Researcher: The target is the tryptophan synthase alpha chain from Pseudomonadota, with this sequence: MNNIAQTFKNGKVLIPYITCGDPDLAVTADVIKTVDQTGADIIELGIPFSDPAGEPPIAQRASARALKGGVTTDKVFSMAEKLQSEIKAPFVIMTYANVVFGYGTERFLKRCQETGIKGLLLPDVPFEEKDDFAPLCRKYGVELISMLSTSSGKRVPKIASEAEGFLYGIAAPDATNSEEDVCSKLKAMVCEAKDANPQIPCCIDANGLELEQIQEVLQFADGIVIGAPLLQLLEEKGAEAVNPIREYIGRLKQVMG

The starting minibinder is: MTEREKALLYYYAYKIKIFVEKHGEDEEIFSALVSKLMERAEKNGIENPEDFIELVVKVAERL

Folding the sequences together gives this model.
């Protein structure tokens, strides 16, 4: 498996998001192998949580299906462990503070190290509270991935200057109600981050963006995160989603060029 | 309340929820957690840390 920094050396990075256990971990494993073979550069593994504050309805339904099917954090680690010799893309876990706390924070990060997980993203942990996790992340060789939002304002330079791996950028909910288009706001945020830390890659959450907007974002960002189209295919087709996902990722990679 | 303040509110509320689930209603230990969170809130620029933490506790009760 590549480390996170190496993935950005060869062009624009594609980061598919997959809810682990939706519909089950066997299908999740097949999807992971498929996106890796089709051109994923980093694979974001969602560990579901019963109260994922701020997730869109599609992601909430995916988490509910996985939890109802019995996914656990241990089972996600076991799957990742089996896959680490079969895939090239590094894994980044996305989950919530309660999942990590409930598992035991040091135990969780030790398992990341043992199973080859390279990064951790915790959307509900504010930047100012990252020290609850950052020392243990360093101890076990896991990069704590920082988020930026179009609403981060004055905090962007400090967040960027302390970032590891890459920055995960999102459009805040009120960005879609502005006269200024969302891509202009995202560009301003990325430019400010790069001014503070020229070495840090910036990836944009492209969920909800049209293809033309994705192409525009890639003029200033180093990569994109895409999950909702995959989650929709899994909701609609279950195990039959693997081939449609391959086709979708293939088309997206062609557009990313 | 700013988006940053909302994020701190919910994060602190989750910390309290897990603490209570693990330790129950031990008042001495709970007061120590509340005092620590109040200090963090002040460090993070919350203008009225006491009122903020009171709201945190109320939100935690609904989680």
């Amino acid at each position: 498996m590549n480390n996170i920094a190496q993935t950005f050396k060869n062009g624009k990075v594609l980061i598919p998001y997959i809810t682990c256990g939706d519909p089950d971990l066997a299908v999740t494993a097949d999807v992971i192998k498929t996106v890796d073979q089709t051109g994923a550069d980093i694979i974001e593994l969602g560990i579901p949580f019963s109260d994922p504050a701020g997730e869109p309805p599609i992601a909430q339904r995916a988490s509910a299906r996985a939890l109802k099917g019995g996914v656990t954090t241990d089972k996600v680690f076991s799957m990742a462990e089996k896959l680490q010799s079969e895939i090239k893309a590094p894994f980044v876990i996305m989950t919530y503070a309660n999942v990590v706390f409930g598992y035991g924070t040091e135990r969780f990060l030790k398992r990341c190290q043992e199973t080859g997980i390279k990064g951790l993203l915790l959307p509900d942990v504010p930047f100012e509270e990252k020290d609850d996790f950052a020392p243990l992340c360093r101890k076990y060789g896991v990069e704590l991935i920082s988020m930026l939002s179009t609403s981060s304002g004055k905090r962007v330079p400090k967040i960027a200057s302390e970032a590891e791996g890459f920055l995960y950028g999102i459009a805040a909910p009120d960005a879609t109600n502005s006269e200024e288009d969302v891509c202009s706001k995202l560009k301003a945020m990325v430019c400010e981050a790069k001014d503070a830390n020229p070495q840090i890659p910036c990836c944009i959450d492209a969920n909800g963006l049209e293809l033309e907007q994705i192409q525009e974002v890639l003029q200033f960002a180093d990569g994109i995160v895409i999950g909702a189209p995959l989650l929709q295919l899994l909701e609609e087709k279950g195990a039959e989603a693997v081939n449609p996902i391959r086709e979708y990722i293939g088309r997206l990679k062609q557009v990313m060029g | 309340m700013t988006e940053r303040e909302k994020a701190l509110l919910y994060y602190y509320a989750y910390k309290i929820k897990i603490f209570v689930e693990k330790h129950g209603e031990d008042e001495e230990i709970f007061s120590a957690l509340v005092s620590k969170l109040m200090e963090r809130a002040e460090k993070n620029g919350i203008e009225n840390p006491e009122d903020f933490i009171e709201l945190v506790v109320k939100v935690a009760e609904r989680l």

Modeller: All structures and binding effects here are computational predictions, with no experimental measurements behind them.

Researcher: The first round is Tyr12His, in the binder's first helix. Tyr12 rests against the target's Glu129 and hydrogen bonds to it. What happens?

Modeller: Computed binding goes down, and the binder has no reliable placement on the target. Histidine can also form hydrogen bonds, but it is shorter and may not reach Glu129 in the same way. The starting design remains the parent, the one each replacement is compared with.

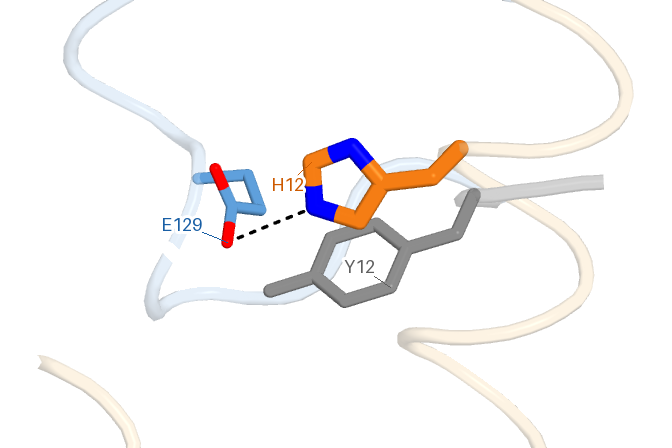
Tyr12His beside the target's Glu129, with the old side chain in gray, the new one in orange and target residues in blue. The close-ups each come from a single predicted structure, whose polar contacts are dashed; only those that persist from model to model count as bonds in the text.

Researcher: Next door is Tyr11Ile. Tyr11 lies against the target's Ala97, Phe101, Val125, Pro126 and Glu129, and hydrogen bonds to its Asp132.

Modeller: The modelled interaction gets weaker, so Tyr11 stays. Again the pose is uncertain. Isoleucine is hydrophobic, but it probably cannot span this largely nonpolar pocket as a flat ring does, and it has no hydroxyl to offer Asp132.

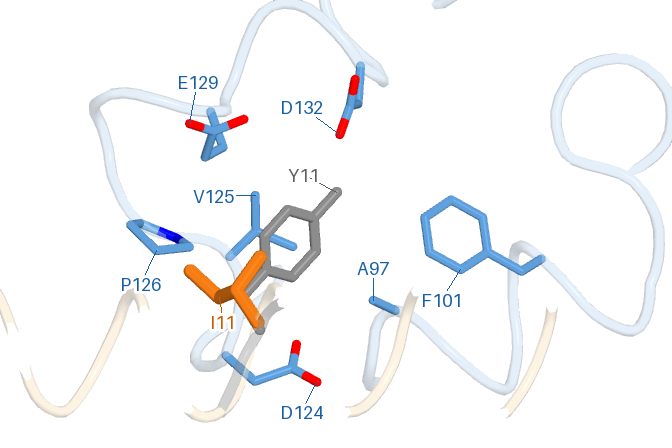
Tyr11Ile laid onto the parent's pose, with target residues including Phe101, Pro126 and Asp132.

Researcher: What about Ile18Ala, further along the first helix? Ile18 touches the target's Phe101.

Modeller: Computed binding goes up, making this the new parent. Ala18 still touches Phe101, while the binder's Leu8 gains a contact with the target's Glu129, and its Tyr14 with the target's Phe49. The smaller side chain may let the helix settle more snugly.

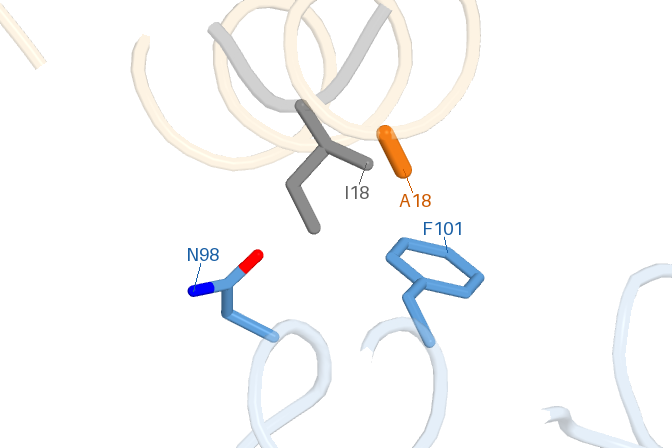
Ile18Ala near the target's Asn98 and Phe101.

Researcher: In the binder's second helix, Asn44 sits against the target's Glu128 and hydrogen bonds to Glu129. How does Asn44Leu fare?

Modeller: Computed binding stays about level, and the parent is kept. Leucine touches Glu128 but cannot make the hydrogen bond. The binder's Arg40 gains a hydrogen bond to the Glu128 backbone and loses its salt bridge to the target's Asp132, while the binder's Arg4 is no longer close to the target's Arg155. These changes may cancel out.

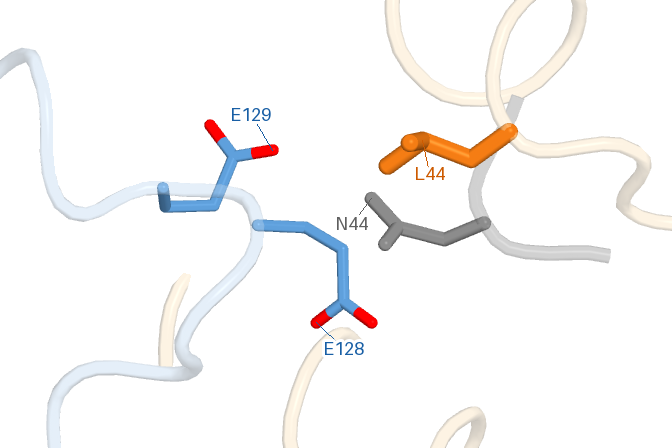
Asn44Leu beside the target's Glu128 and Glu129.

Researcher: And Asn44Lys, at the same position next to those glutamates?

Modeller: The modelled interaction is essentially unchanged, so Asn44 stays. Lysine touches both glutamates and forms a salt bridge with Glu129. That may be worth little more than the hydrogen bond it replaces, since charged groups give up favorable contact with water when they pair.

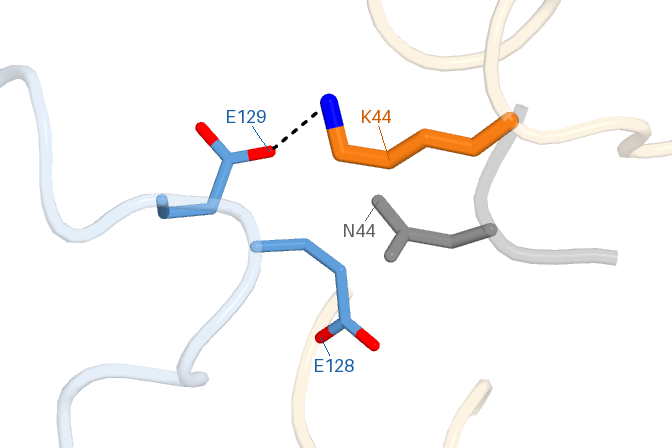
Asn44Lys with the target's Glu128 and Glu129.

Researcher: Now Arg4Phe, near the start of the first helix. Arg4 forms a salt bridge with the target's Glu128 and lies near its Arg155, another positive charge.

Modeller: This gives a stronger modelled interaction and is carried forward. Phe4 lies against both Glu128 and Arg155. Removing the repulsion and laying a ring along those side chains probably outweighs the lost salt bridge.

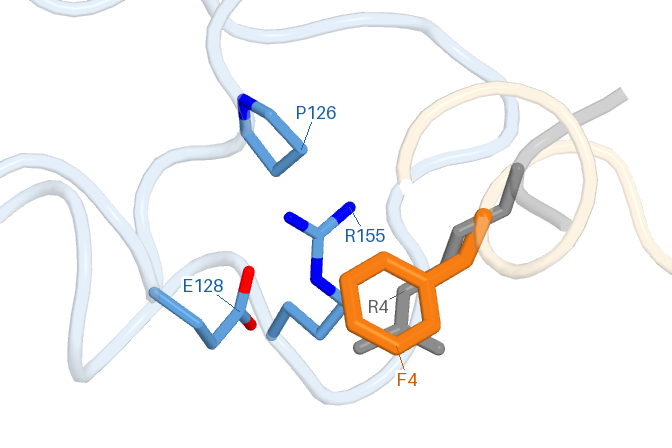
Arg4Phe among the target's Pro126, Glu128 and Arg155.

Researcher: This round combines Phe4Met and Leu8Val. Phe4 has the contacts you just described, and Leu8, a helical turn away, touches the target's Glu129.

Modeller: Computed binding goes down sharply, and neither is kept. Met4 still meets Glu128 and Arg155, and Val8 touches the target's Pro126. The binder shifts, however, and its Tyr14 loses contact with the target's Phe49, Asp51 and Asn98. The original pair may hold the helix in position, but the blame cannot be assigned to either replacement alone.

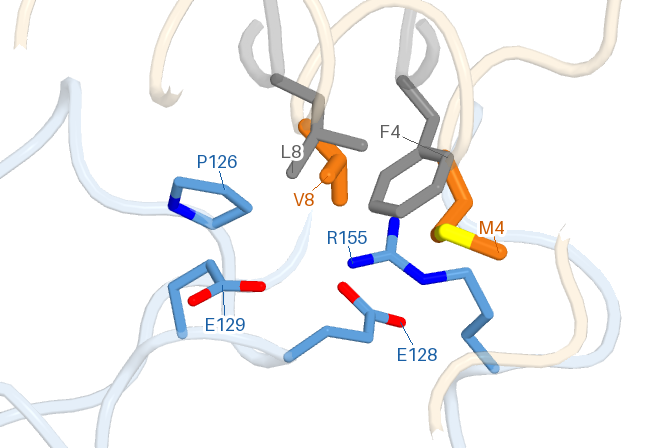
Phe4Met and Leu8Val with the target's Pro126, Glu128, Glu129 and Arg155.

Researcher: What does Asn44Trp do? In the current parent, Asn44 hydrogen bonds to the target's Glu129.

Modeller: The modelled interaction gets weaker, and the parent stands. Trp44 keeps a hydrogen bond to Glu129 and also touches Glu128, so the contacts don't explain the drop. Since leucine and lysine are tolerated, the large rigid ring may be an awkward fit.

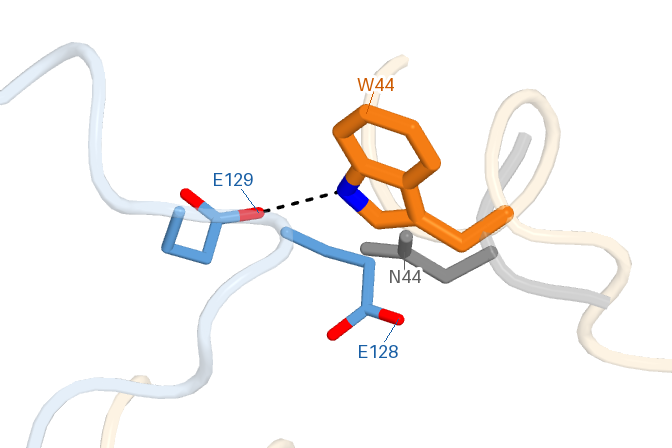
Asn44Trp next to the target's Glu128 and Glu129.

Researcher: Then comes Tyr11Trp. Tyr11 still occupies its pocket and bonds to Asp132, and by now it also touches the target's Phe133.

Modeller: Down goes computed binding, by a wide margin, so the tyrosine is retained. No dependable pose emerges. Being aromatic seems insufficient here: tryptophan is broader, and its hydrogen bond donor sits in a different place from tyrosine's hydroxyl.

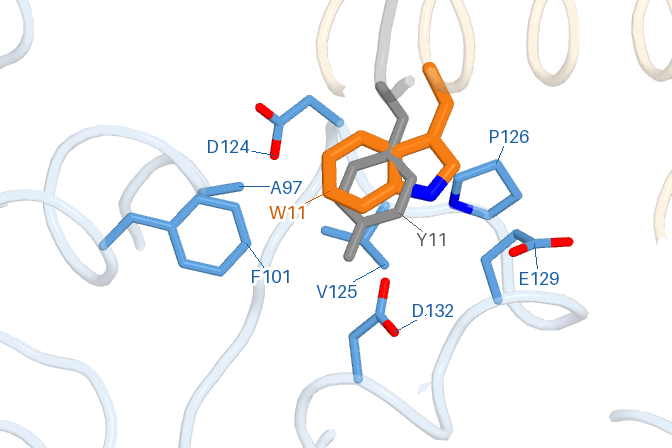
Tyr11Trp with target residues including Ala97, Phe101, Pro126 and Asp132.

Researcher: How about Tyr14Val, also in the first helix? Tyr14 touches the target's Phe49 and Asn98 and hydrogen bonds to its Asp51.

Modeller: The modelled interaction gets stronger, and the variant becomes the parent. Val14 gives up Phe49 and Asp51, keeps Asn98 and picks up Phe101. The binder's Tyr10 also comes to rest on the target's Asp124. As at position 18, a compact nonpolar group may fit better against the target helix bearing Asn98 and Phe101.

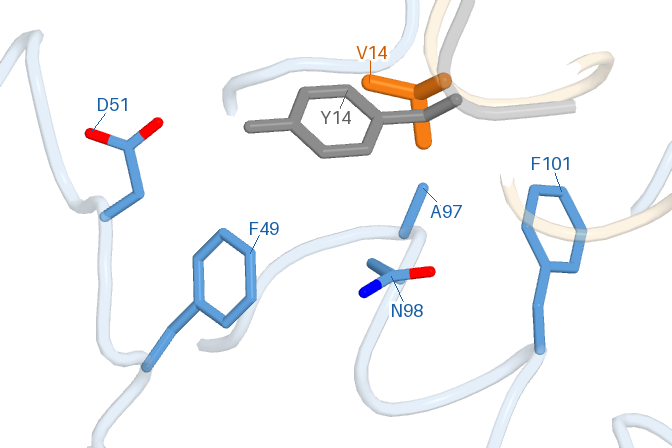
Tyr14Val near the target's Phe49, Asp51, Asn98 and Phe101.

Researcher: Glu50Ala is in the binder's third helix, where Glu50 makes no lasting contact with the target.

Modeller: Computed binding hardly moves, and Glu50 stays. Alanine makes no lasting contact either, which fits a position outside the interface.

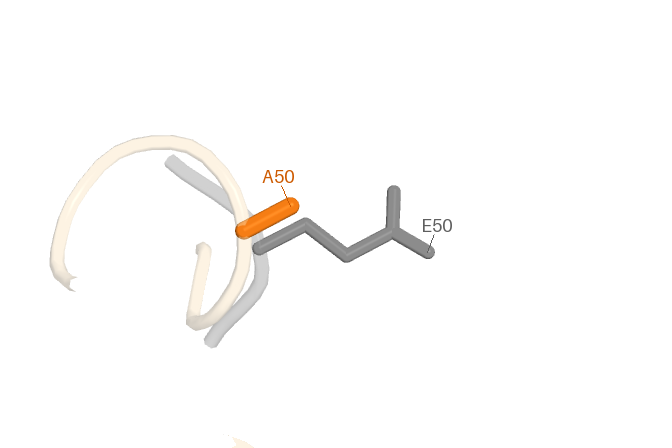
Glu50Ala, with no target residue near enough to be drawn.

Researcher: Next are Leu8Tyr and Tyr12Arg together. Both old residues touch the target's Glu129, and Tyr12 hydrogen bonds to it.

Modeller: The modelled interaction gets much weaker, so both are dropped. The binder cannot be placed with confidence. Crowding at position 8 or loss of the ring at position 12 could be responsible, and this round cannot separate them.

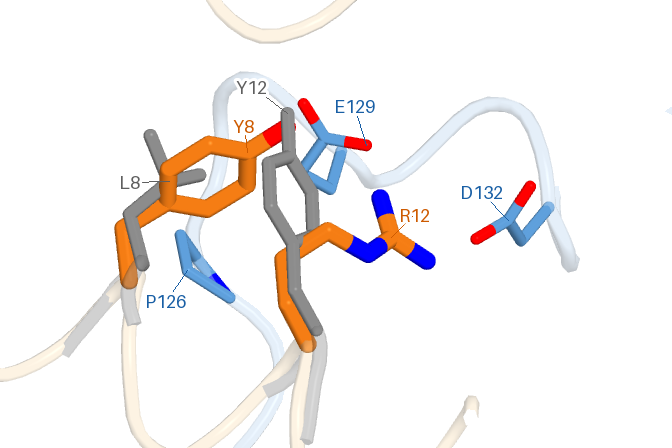
Leu8Tyr and Tyr12Arg laid onto the parent's pose, with the target's Pro126, Glu129 and Asp132.

Researcher: And Tyr12Arg alone, replacing that same tyrosine on Glu129?

Modeller: Computed binding again goes far down, leaving the parent unchanged. The pose is unresolved, even though arginine could in principle pair with glutamate. Taken with histidine, this suggests the site needs tyrosine's particular shape and hydroxyl placement. This replacement is enough for a large loss, so the effect of Leu8Tyr remains unknown.

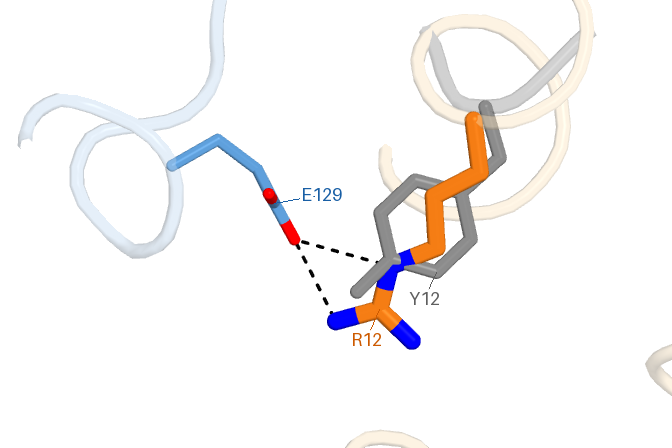
Tyr12Arg beside the target's Glu129.

Researcher: What of Tyr11Lys? Tyr11 is still in the pocket around the target's Phe101 and Pro126, bonded to Asp132.

Modeller: The result is a far weaker modelled interaction, and Tyr11 is kept. There is no trustworthy pose. Lysine might reach an acidic neighbor, but it would put a charge and a thin, flexible chain into a largely nonpolar site. Like isoleucine and tryptophan, it probably cannot supply both the fit and the hydrogen bond.

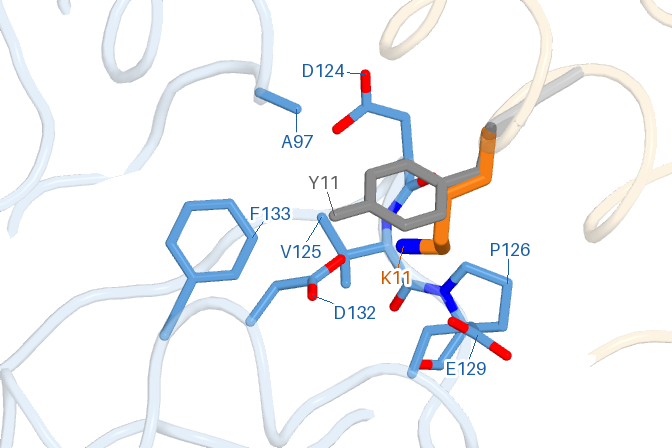
Tyr11Lys laid onto the parent's pose, with target residues including Val125, Pro126, Asp132 and Phe133.

Researcher: Now take Tyr10His with Ile29Ala. Tyr10, in the first helix, rests on the target's Asp124. Ile29, in the second, has no persistent target contact.

Modeller: Computed binding goes up, and both are carried forward. His10 only grazes Asp124, and Ala29 has no persistent contact, so the contacts offer little explanation. Neither replacement appears alone, so neither can take the credit.

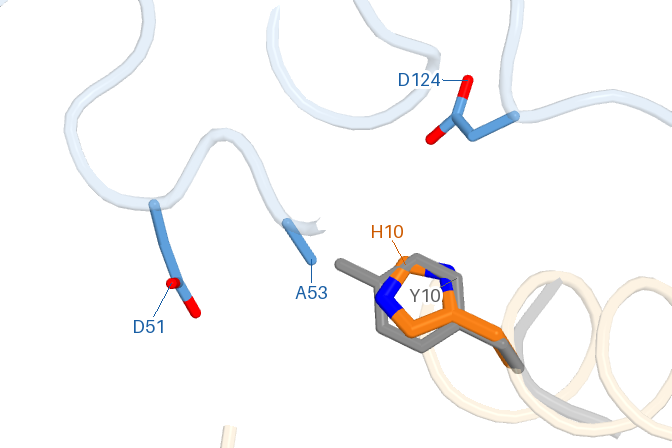
Tyr10His near the target's Asp51, Ala53 and Asp124.

Researcher: Which design comes out best overall?

Modeller: That one, carrying Arg4Phe, Tyr10His, Tyr14Val, Ile18Ala and Ile29Ala. Its computed binding is far above the starting design's, and its interface is predicted with confidence. Its sequence is: MTEFEKALLHYYAVKIKAFVEKHGEDEEAFSALVSKLMERAEKNGIENPEDFIELVVKVAERL

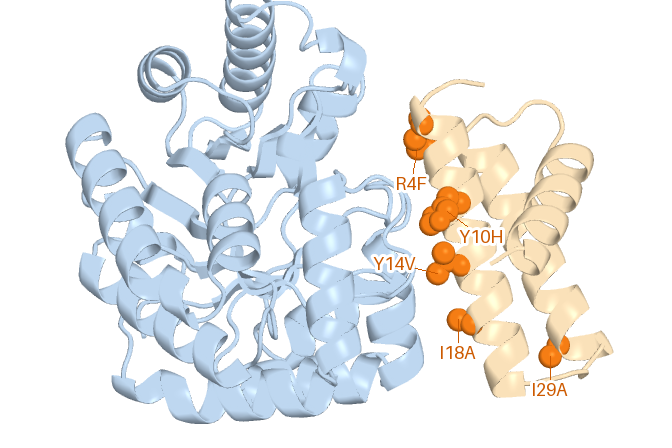
The whole final complex, with the target in pale blue, the binder in pale orange and side chains that differ from the start as orange spheres.

Researcher: So what does this target want from a binder?

Modeller: The predictions favor an interface carried mainly by the first helix, with tyrosines at binder positions 11 and 12. Tyr11 fills the pocket formed by the target's Ala97, Phe101, Val125, Pro126, Glu129 and Phe133 and bonds to Asp132, while Tyr12 holds Glu129. They also favor small nonpolar residues at binder positions 14 and 18, facing Phe101, and phenylalanine at position 4 against the target's Glu128 and Arg155, with leucine retained at position 8.

Polar contacts surround this core in the final model, though only position 44 is varied among them. The binder's Lys15 and Arg40 form salt bridges with Asp132, its Arg40 and Asn44 engage Glu129, and its Lys22 hydrogen bonds to the backbone of Phe101. Position 44 accepts asparagine, leucine or lysine about equally.

The predictions argue against replacing either central tyrosine, even with a positive charge that seems to suit the nearby acids. They also disfavor tryptophan at position 44, the combination of Met4 and Val8, and arginine at position 4, close to the target's Arg155.